# Fitting a helical minibinder to a bacterial ferritin-like domain

A tyrosine stood out in the middle of this site on a bacterial ferritin-like domain-containing protein, its ring lying among helices that mixed nonpolar and charged side chains. The binder was a 67-residue miniprotein that laid two helices across that surface.

Target sequence: MELETLRDLYIHELKDLLSAENQLIKALPKMRKAAKNRQLANAFNQHHKQTKQQAKRLEQILKRNDASTRAPKCEGMEGLIAEGDKMSKEDAQDDVRDAGLIASAQRVEHYEIAGYGCARTYAQLLGDKQGARTLDMTLREEAATDK

Starting binder: DEEKRRIIEALEETIEYMKDEERELAEEIEEAKDGSSSARKALESMYSAFSKKRRIIEKILEKIKRS

The predicted pose of the binder on its target:
């Protein structure tokens, strides 16, 4: 797809993030089941709930900007989820597997922080104040989870 | 034109942010070369995604500068 304007860039980033969130919604229950530490499993469950809300926020922004919620597959998140899935199946000591799951989750959060930061910048430049506030809310949630 | 300059500055800052992230990822990929294949592939996917985003931003920035 050829992108010509700042608005095109904004919509593109929003769609990329939506794809990423939808992929993560599917992956987090698997990571929860693989986690041995109860606090870690609860953290994945909480992140799953937050991610569902974050996906809804992205859909609302796209709709207010008269854009489709159809999104090309986010290749960056796909790679991160493949690592997490492989780690969840690792035949290793529980503490080692839990540490790998934490590392995978931190990579995911780092990727999302970058994406939401970019999207918020574009929203501000375009004068989409409501979008910028919504994206900032999600960015703060991701930064808090990243410890 | 003040609006145009503000947009150019913001996009240049975003490009530099992405370049810094790419540099950090490249270092992590090098450190993981003898480690887990899955972890290295995840880092490579992230690097590729950030590089694509940066190039798109650069292309749009050039169009704005030319307008």
């Amino acid at each position: 797809m050829e992108l010509e304007t700042l608005r095109d860039l904004y919509i593109h980033e929003l769609k990329d993030l939506l794809s990423a969130e939808n992929q993560l919604i599917k992956a987090l229950p698997k990571m929860r089941k693989a986690a041995k530490n109860r606090q870690l499993a609860n953290a994945f469950n909480q992140h799953h709930k937050q991610t569902k809300q974050q996906a809804k926020r992205l859909e609302q922004i796209l709709k207010r900007n008269d854009a489709s919620t159809r999104a090309p597959k986010c290749e960056g998140m796909e790679g991160l989820i493949a690592e997490g899935d492989k780690m969840s199946k690792e035949d290793a000591q529980d503490d080692v597997r839990d540490a790998g799951l934490i590392a995978s989750a931190q990579r995911v959060e780092h990727y999302e922080i970058a994406g939401y930061g970019c999207a918020r910048t574009y929203a501000q430049l375009l004068g989409d104040k409501q979008g910028a506030r919504t994206l900032d809310m999600t960015l703060r949630e991701e930064a808090a989870t990243d410890k | 034109d003040e609006e145009k300059r503000r947009i150019i500055e913001a996009l240049e800052e975003t490009i530099e942010y992405m370049k810094d992230e790419e540099r950090e990822l490249a270092e992590e990929i090098e450190e993981a070369k003898d480690g887990s294949s899955s972890a290295r592939k995840a880092l490579e996917s992230m690097y590729s995604a950030f590089s694509k985003k940066r190039r798109i931003i650069e292309k749009i920035l050039e169009k704005i500068k030319r307008s």

The tyrosine was the target's Y111, and the binder's M46, A49, F50 and K53 all packed against it. Every structure and effect described here is a model's prediction, plausible but unverified by experiment. Mutations were always made in the binder, and each variant was built on and compared with the incumbent, the best design up to that point.

## 1. E28A, S38I, A42E and A49I

E28 had no steady partner, S38 grazed the target's E83 and K86, A42 packed on target E83, and A49 on target Y111. Against the incumbent, this variant lost heavily on predicted affinity. No reliable pose emerged. A glutamate beside target E83 may have been repelled, but any of the mutations could have contributed.

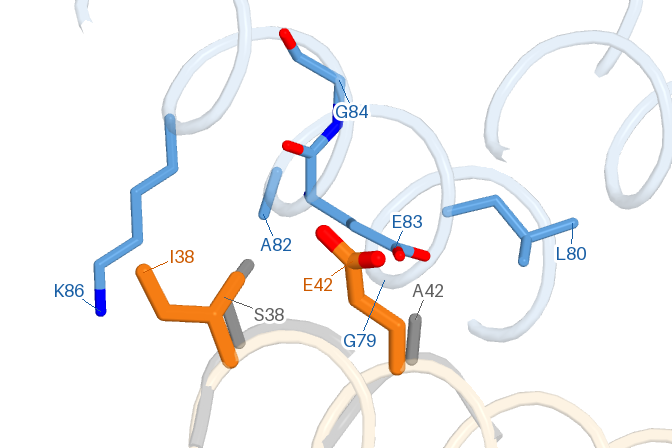
A42E and S38I overlaid on the earlier pose near target L80, E83 and K86, with old side chains gray, new ones orange and target residues blue. In every panel, a dashed line is a polar contact in that particular model; the text goes by what most predictions agree on, which may be fewer bonds.

## 2. L11H and A42I

L11 rested on the target's Y122, and A42 on its E83. The pair sharply weakened predicted affinity, and the model could not place the binder with confidence. Histidine may have been too polar for the tyrosine contact, or isoleucine, which branches close to the backbone, may have fitted poorly.

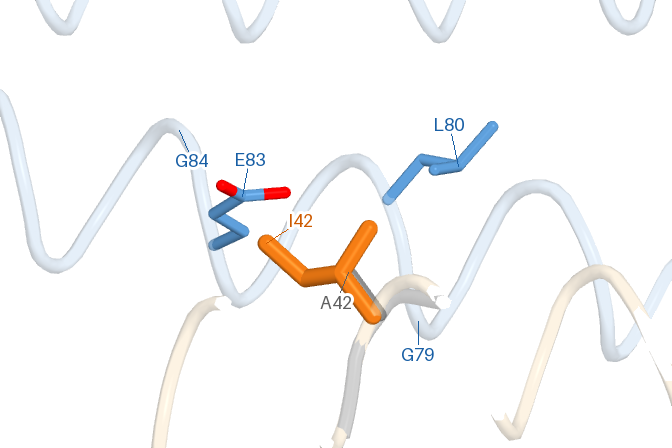
A42I overlaid on the earlier pose, beside target L80, E83 and G84.

## 3. E21K and A42F

E21 hydrogen-bonded to target H110, while A42 touched target E83. With these mutations, predicted engagement was impaired. F42 spread across the target's L80, E83, G84, S104 and R107, but K21 found no steady partner and binder I56 left target L3. The lost hydrogen bond may have outweighed the extra packing, or the ring may have been too bulky.

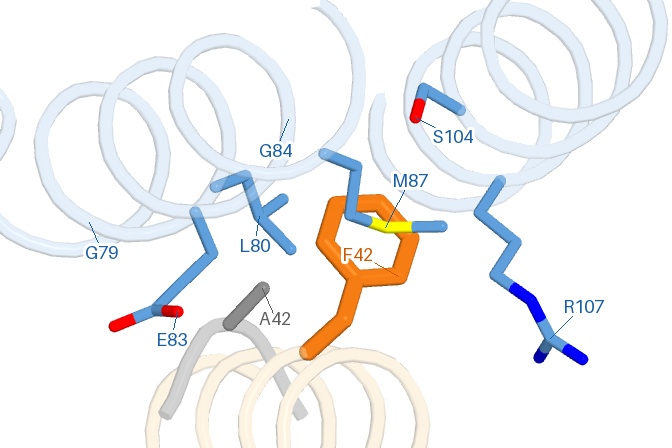
A42F among target L80, E83, G84, S104 and R107.

## 4. L11R and M46V

L11 packed on target Y122, and M46 reached target L80, H110 and Y111. These mutations were expected to weaken the complex greatly. No dependable pose remained to inspect. Arginine brought charge to a nonpolar contact, and valine was probably too short to span methionine's partners.

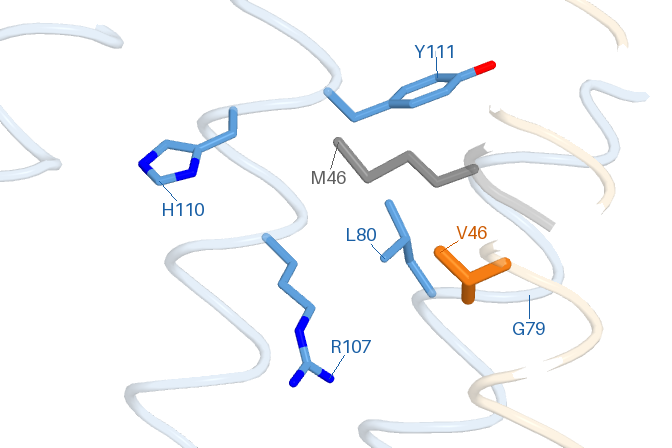
M46V near target L80, H110 and Y111.

## 5. E3Q and S38H

E3 made no lasting contact, and S38 only brushed target E83 and K86. The predicted outcome for binding was an improvement, so this variant became the incumbent. H38 hydrogen-bonded to the target's E83 and E90 and packed on its K86 and M87, while Q3 just reached target L125. Histidine, longer than serine and able both to pack and to hydrogen-bond, seemed the likelier contributor, though it was not tested alone.

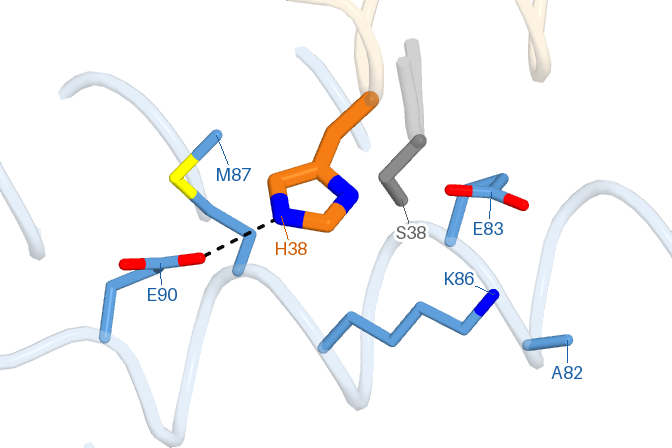
S38H with target E83, K86, M87 and E90.

## 6. A42R and F50H

A42 sat against target E83, and F50 against target Y111 and A114. The variant fell far behind the incumbent in predicted affinity, with no trustworthy pose. Arginine might have paired with target E83, but it could also have been repelled by target R107. Histidine meanwhile made a central nonpolar contact more polar.

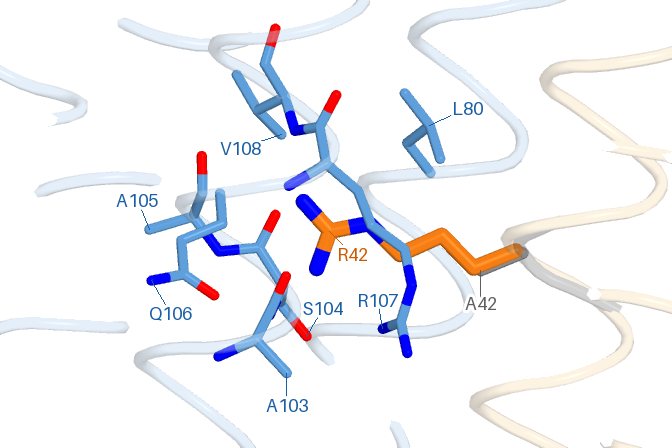
A42R overlaid on the earlier pose, near target L80, A103, S104 and R107.

## 7. Y17F and I57V

Y17 packed on target A114, and I57 on target L9 and Y122. Together the mutations reduced computed affinity. F17 kept target A114 and added C118, but V57 reached only target L9. Binder H38 also lost target M87, and binder K53 lost target Y111. Shortening residue 57 may have loosened the fit, although the missing hydroxyl at 17 could also have mattered.

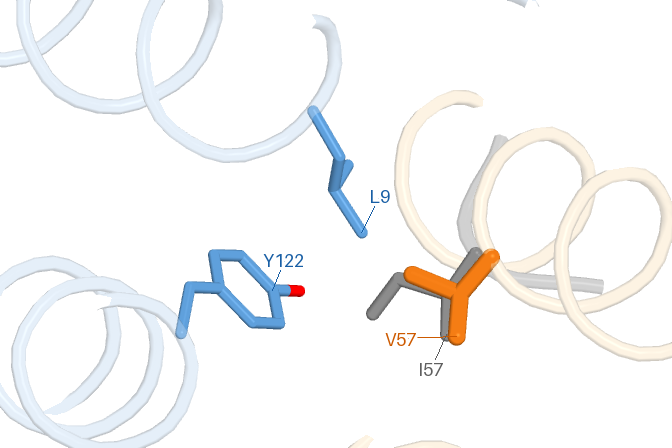
I57V beside target L9 and Y122.

## 8. T14I, M18F, A39N and L43A

All these residues made only glancing contacts: T14 with target C118, T121 and Y122, M18 with target C118, and A39 and L43 with target R107. With the substitutions, modelled engagement was enhanced, and the variant took over as incumbent.

I14 packed on target T121 and Y122, and F18 on target C118. N39 hydrogen-bonded to target R107, which A43 still only skimmed. Elsewhere, binder E28 formed a salt bridge with that arginine, and binder Q3 hydrogen-bonded to the backbone of target L125. Better nonpolar filling and polar partners for the arginine plausibly both helped, but the credit could not be divided.

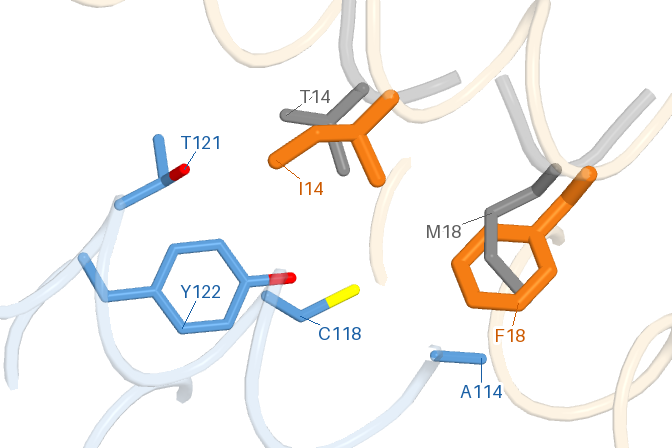
T14I and M18F facing target C118, T121 and Y122.

## 9. Q3S and K53E

Q3 hydrogen-bonded to the backbone of target L125. K53 formed salt bridges with target E13 and D16 and packed on target Y111. The mutations were expected to leave the complex about as stable as before, and the incumbent stayed. S3 lost its contact, and E53 lay near the like-charged target E13 but hydrogen-bonded to target H12. That bond may have compensated in part, though the contacts did not fully explain why a charge reversal was tolerated.

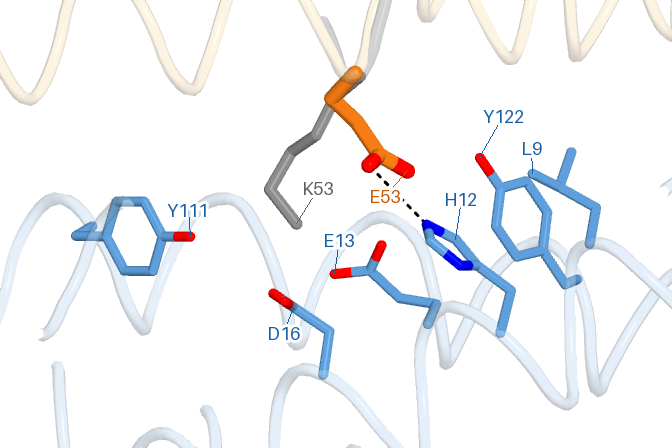
K53E near target H12, E13, D16 and Y111.

## 10. F18L and M46Q

F18 lay on target C118, and M46 on target R107, H110 and Y111. The computed result was a decline in binding. L18 had no steady contact, and Q46 traded its packing for a hydrogen bond to target R107. Binder K53 lost target D16 and Y111, while binder I14, A42 and F50 picked up target C118, R107 and H110, respectively. These gains apparently could not replace the nonpolar contacts lost at 18 and 46.

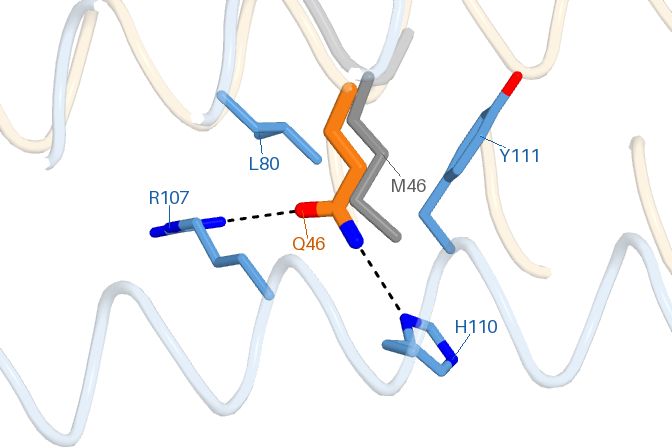
M46Q with target R107, H110 and Y111.

## 11. L11M and K53V

L11 touched target Y122, while K53 engaged target E13, D16 and Y111. On predicted affinity, the variant lost to the incumbent by a wide margin, and its pose was unresolved. Since glutamate had been tolerated at 53, losing the positive charge seemed an insufficient explanation. Valine may have suited those acidic neighbours poorly, or methionine may have failed to reproduce leucine's fit.

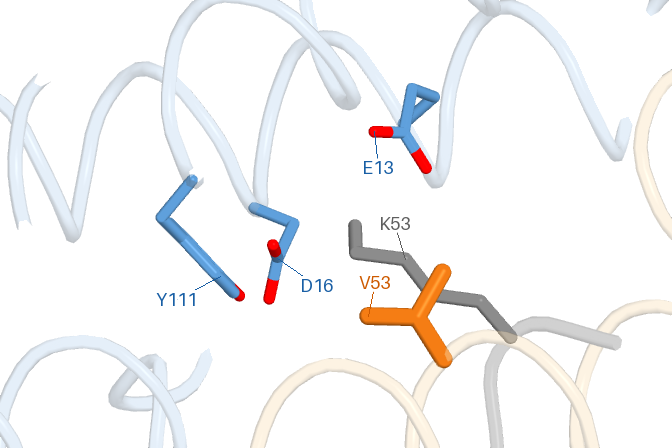
K53V near target E13, D16 and Y111.

## 12. L11I and K53I

The starting contacts were the same: L11 with target Y122, and K53 with target E13, D16 and Y111. These isoleucines greatly weakened predicted affinity and left no convincing pose. Either position 11 was sensitive even to a shift in branching, or position 53 needed a polar side chain, or both.

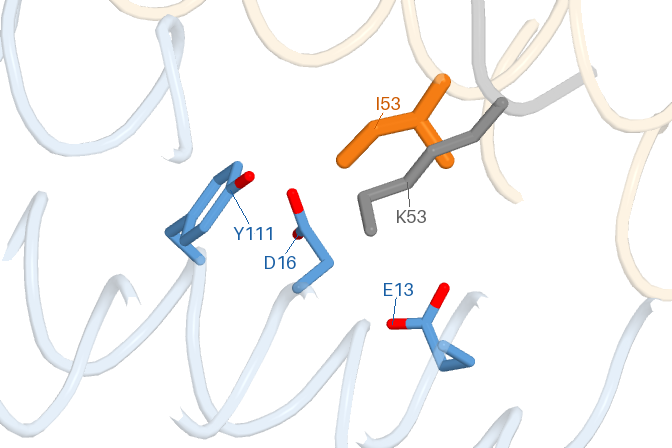
K53I near target E13, D16 and Y111.

## 13. L11R and K52R

L11 packed on target Y122, and K52 formed a salt bridge with target E75. With arginine at both positions, predicted engagement was severely impaired, and the binder could not be confidently placed. K52R preserved the charge, so suspicion fell mainly on L11R, which had also accompanied a large loss in variant 4.

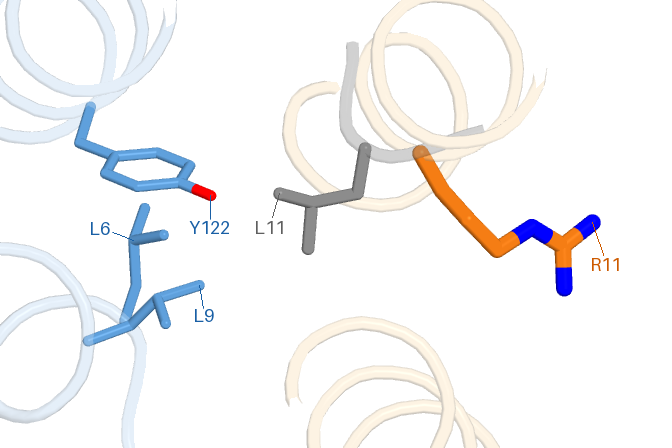
L11R near target L6, L9 and Y122.

## 14. F50V and I57G

F50 covered target Y111 and A114, and I57 met target L9. The mutations were expected to weaken the complex drastically, and the model settled on no reliable arrangement. Both removed nonpolar bulk, and glycine may also have destabilized the binder's second helix.

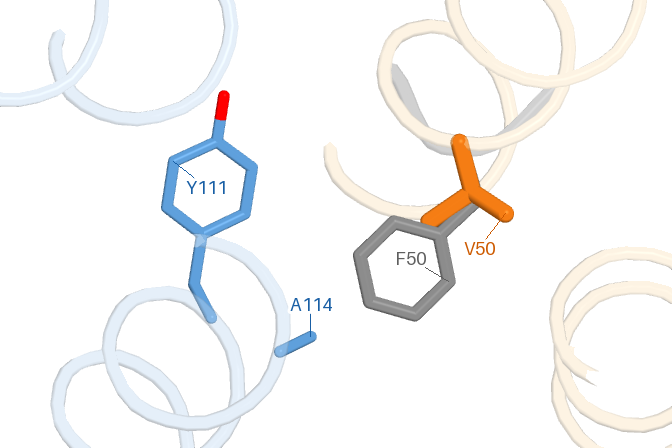
F50V beside target Y111 and A114.

## 15. A42L and S45I

A42 packed on target E83, and S45 on target G79. Predicted binding improved, making this variant the incumbent. L42 contacted the target's E83, A103, S104 and R107, and I45 covered its G79 and L80. Binder F18 gained target A114. Binder H38 gave up target K86 and E90 for packing on E83 and a hydrogen bond to the G100 backbone, while binder N39 lost its bond to target R107.

Small target residues such as glycine and alanine probably left room for larger side chains. Leucine's shape may have suited position 42 better than the earlier replacements, but each had come with other mutations.

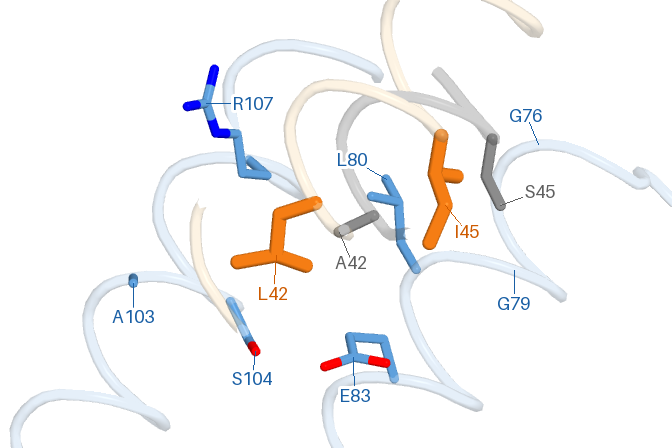
A42L and S45I against target G79, L80, E83, A103, S104 and R107.

## 16. I57H and K63P

I57 packed on target L9. K63 formed salt bridges with target E2 and E4, packed on E4, and hydrogen-bonded to the backbone of target L3. The variant trailed the incumbent in predicted affinity. H57 left target L9 to pack on and hydrogen-bond to Y122, and P63 held nothing steadily. Binder L11 lost target Y122, and binder F18 lost target A114. Histidine may have displaced L11, while proline removed the hold on the target's N-terminal loop and could have distorted the helix.

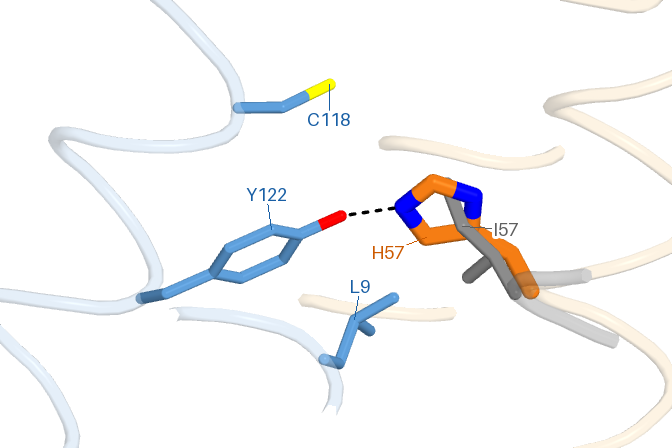
I57H with target L9, C118 and Y122.

## 17. E21Q and M46L

E21 hydrogen-bonded to target H110, and M46 packed on target L80, R107, H110 and Y111. The pair left predicted affinity essentially as it was, so the incumbent remained. Q21 kept the hydrogen bond, suggesting that a negative charge was unnecessary there. L46 retained only target H110 and Y111, apparently the more important partners.

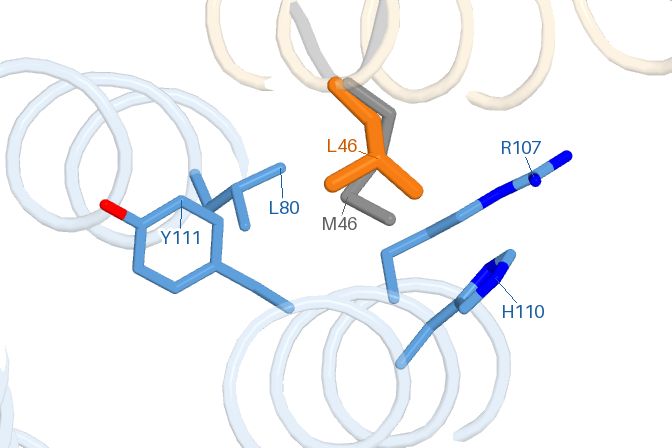
M46L among target L80, R107, H110 and Y111.

## 18. F50L and K63G

F50 packed on target H110, Y111 and A114, while K63 held target E2, L3 and E4. With these replacements, modelled engagement was impaired. L50 only grazed target A114, and G63 had no stable contact. Binder M46 lost target L80 and R107, though binder I56 gained target H12. Losing the central ring, the loop contacts, or both could explain the decline.

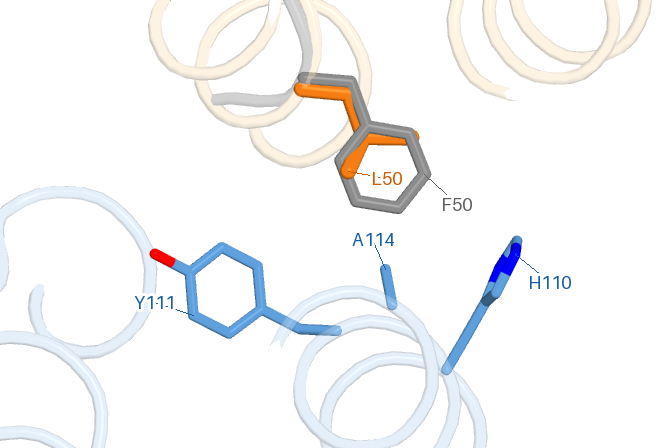
F50L near target H110, Y111 and A114.

## 19. M46L and I64V

M46 spanned target L80, R107, H110 and Y111, whereas I64 scarcely reached target L6. The mutations were expected to leave the complex's strength about unchanged, and they were not kept. L46 again packed on target H110 and Y111, and V64 made no steady contact. Leucine thus seemed adequate at 46, and position 64 appeared peripheral.

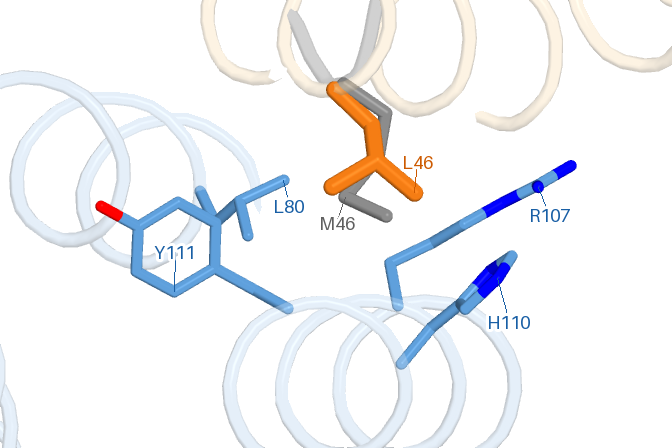
M46L beside target L80, R107, H110 and Y111.

## What the target wanted from a binder

The best design was variant 15, carrying E3Q, T14I, M18F, S38H, A39N, A42L, L43A and S45I. It was predicted to bind far better than the starting design, with a confidently modelled interface.

Final binder: DEQKRRIIEALEEIIEYFKDEERELAEEIEEAKDGSSHNRKLAEIMYSAFSKKRRIIEKILEKIKRS

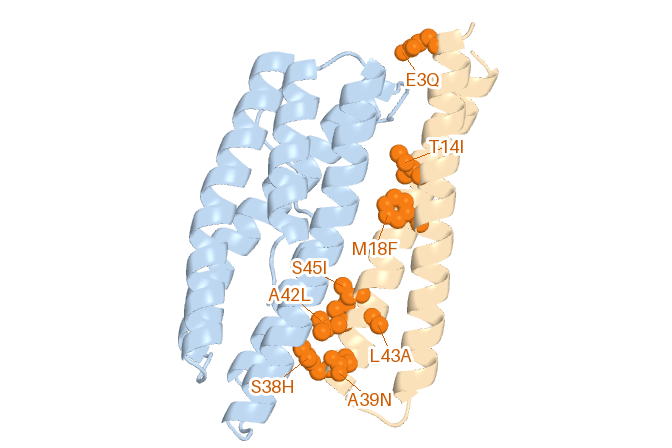
The whole final complex, with the target pale blue, the binder pale orange, and side chains that differ from the start as orange spheres.

The predictions favored a nonpolar core over target H110, Y111 and A114, with phenylalanine at binder position 50 and methionine or leucine at 46. Nearby, they favored binder L11 and I14 on target Y122, F18 on target C118, and I57 on target L9. Binder L42 and I45 extended the packing toward target A103 and L80.

Around that core, the predictions favored polar partners: binder H38 near target E83, glutamate or glutamine at 21 for target H110, and K63 for the acidic N-terminal loop. Binder E28 and K52 paired with target R107 and E75, while position 53 accepted lysine or glutamate.

The predictions disfavored replacing binder L11 or F50, shortening I57, or removing K63. They also argued against valine or glutamine at 46, charged residues at 42, and valine or isoleucine at 53. Since no mutation was tested alone, these preferences remained inferences from combinations.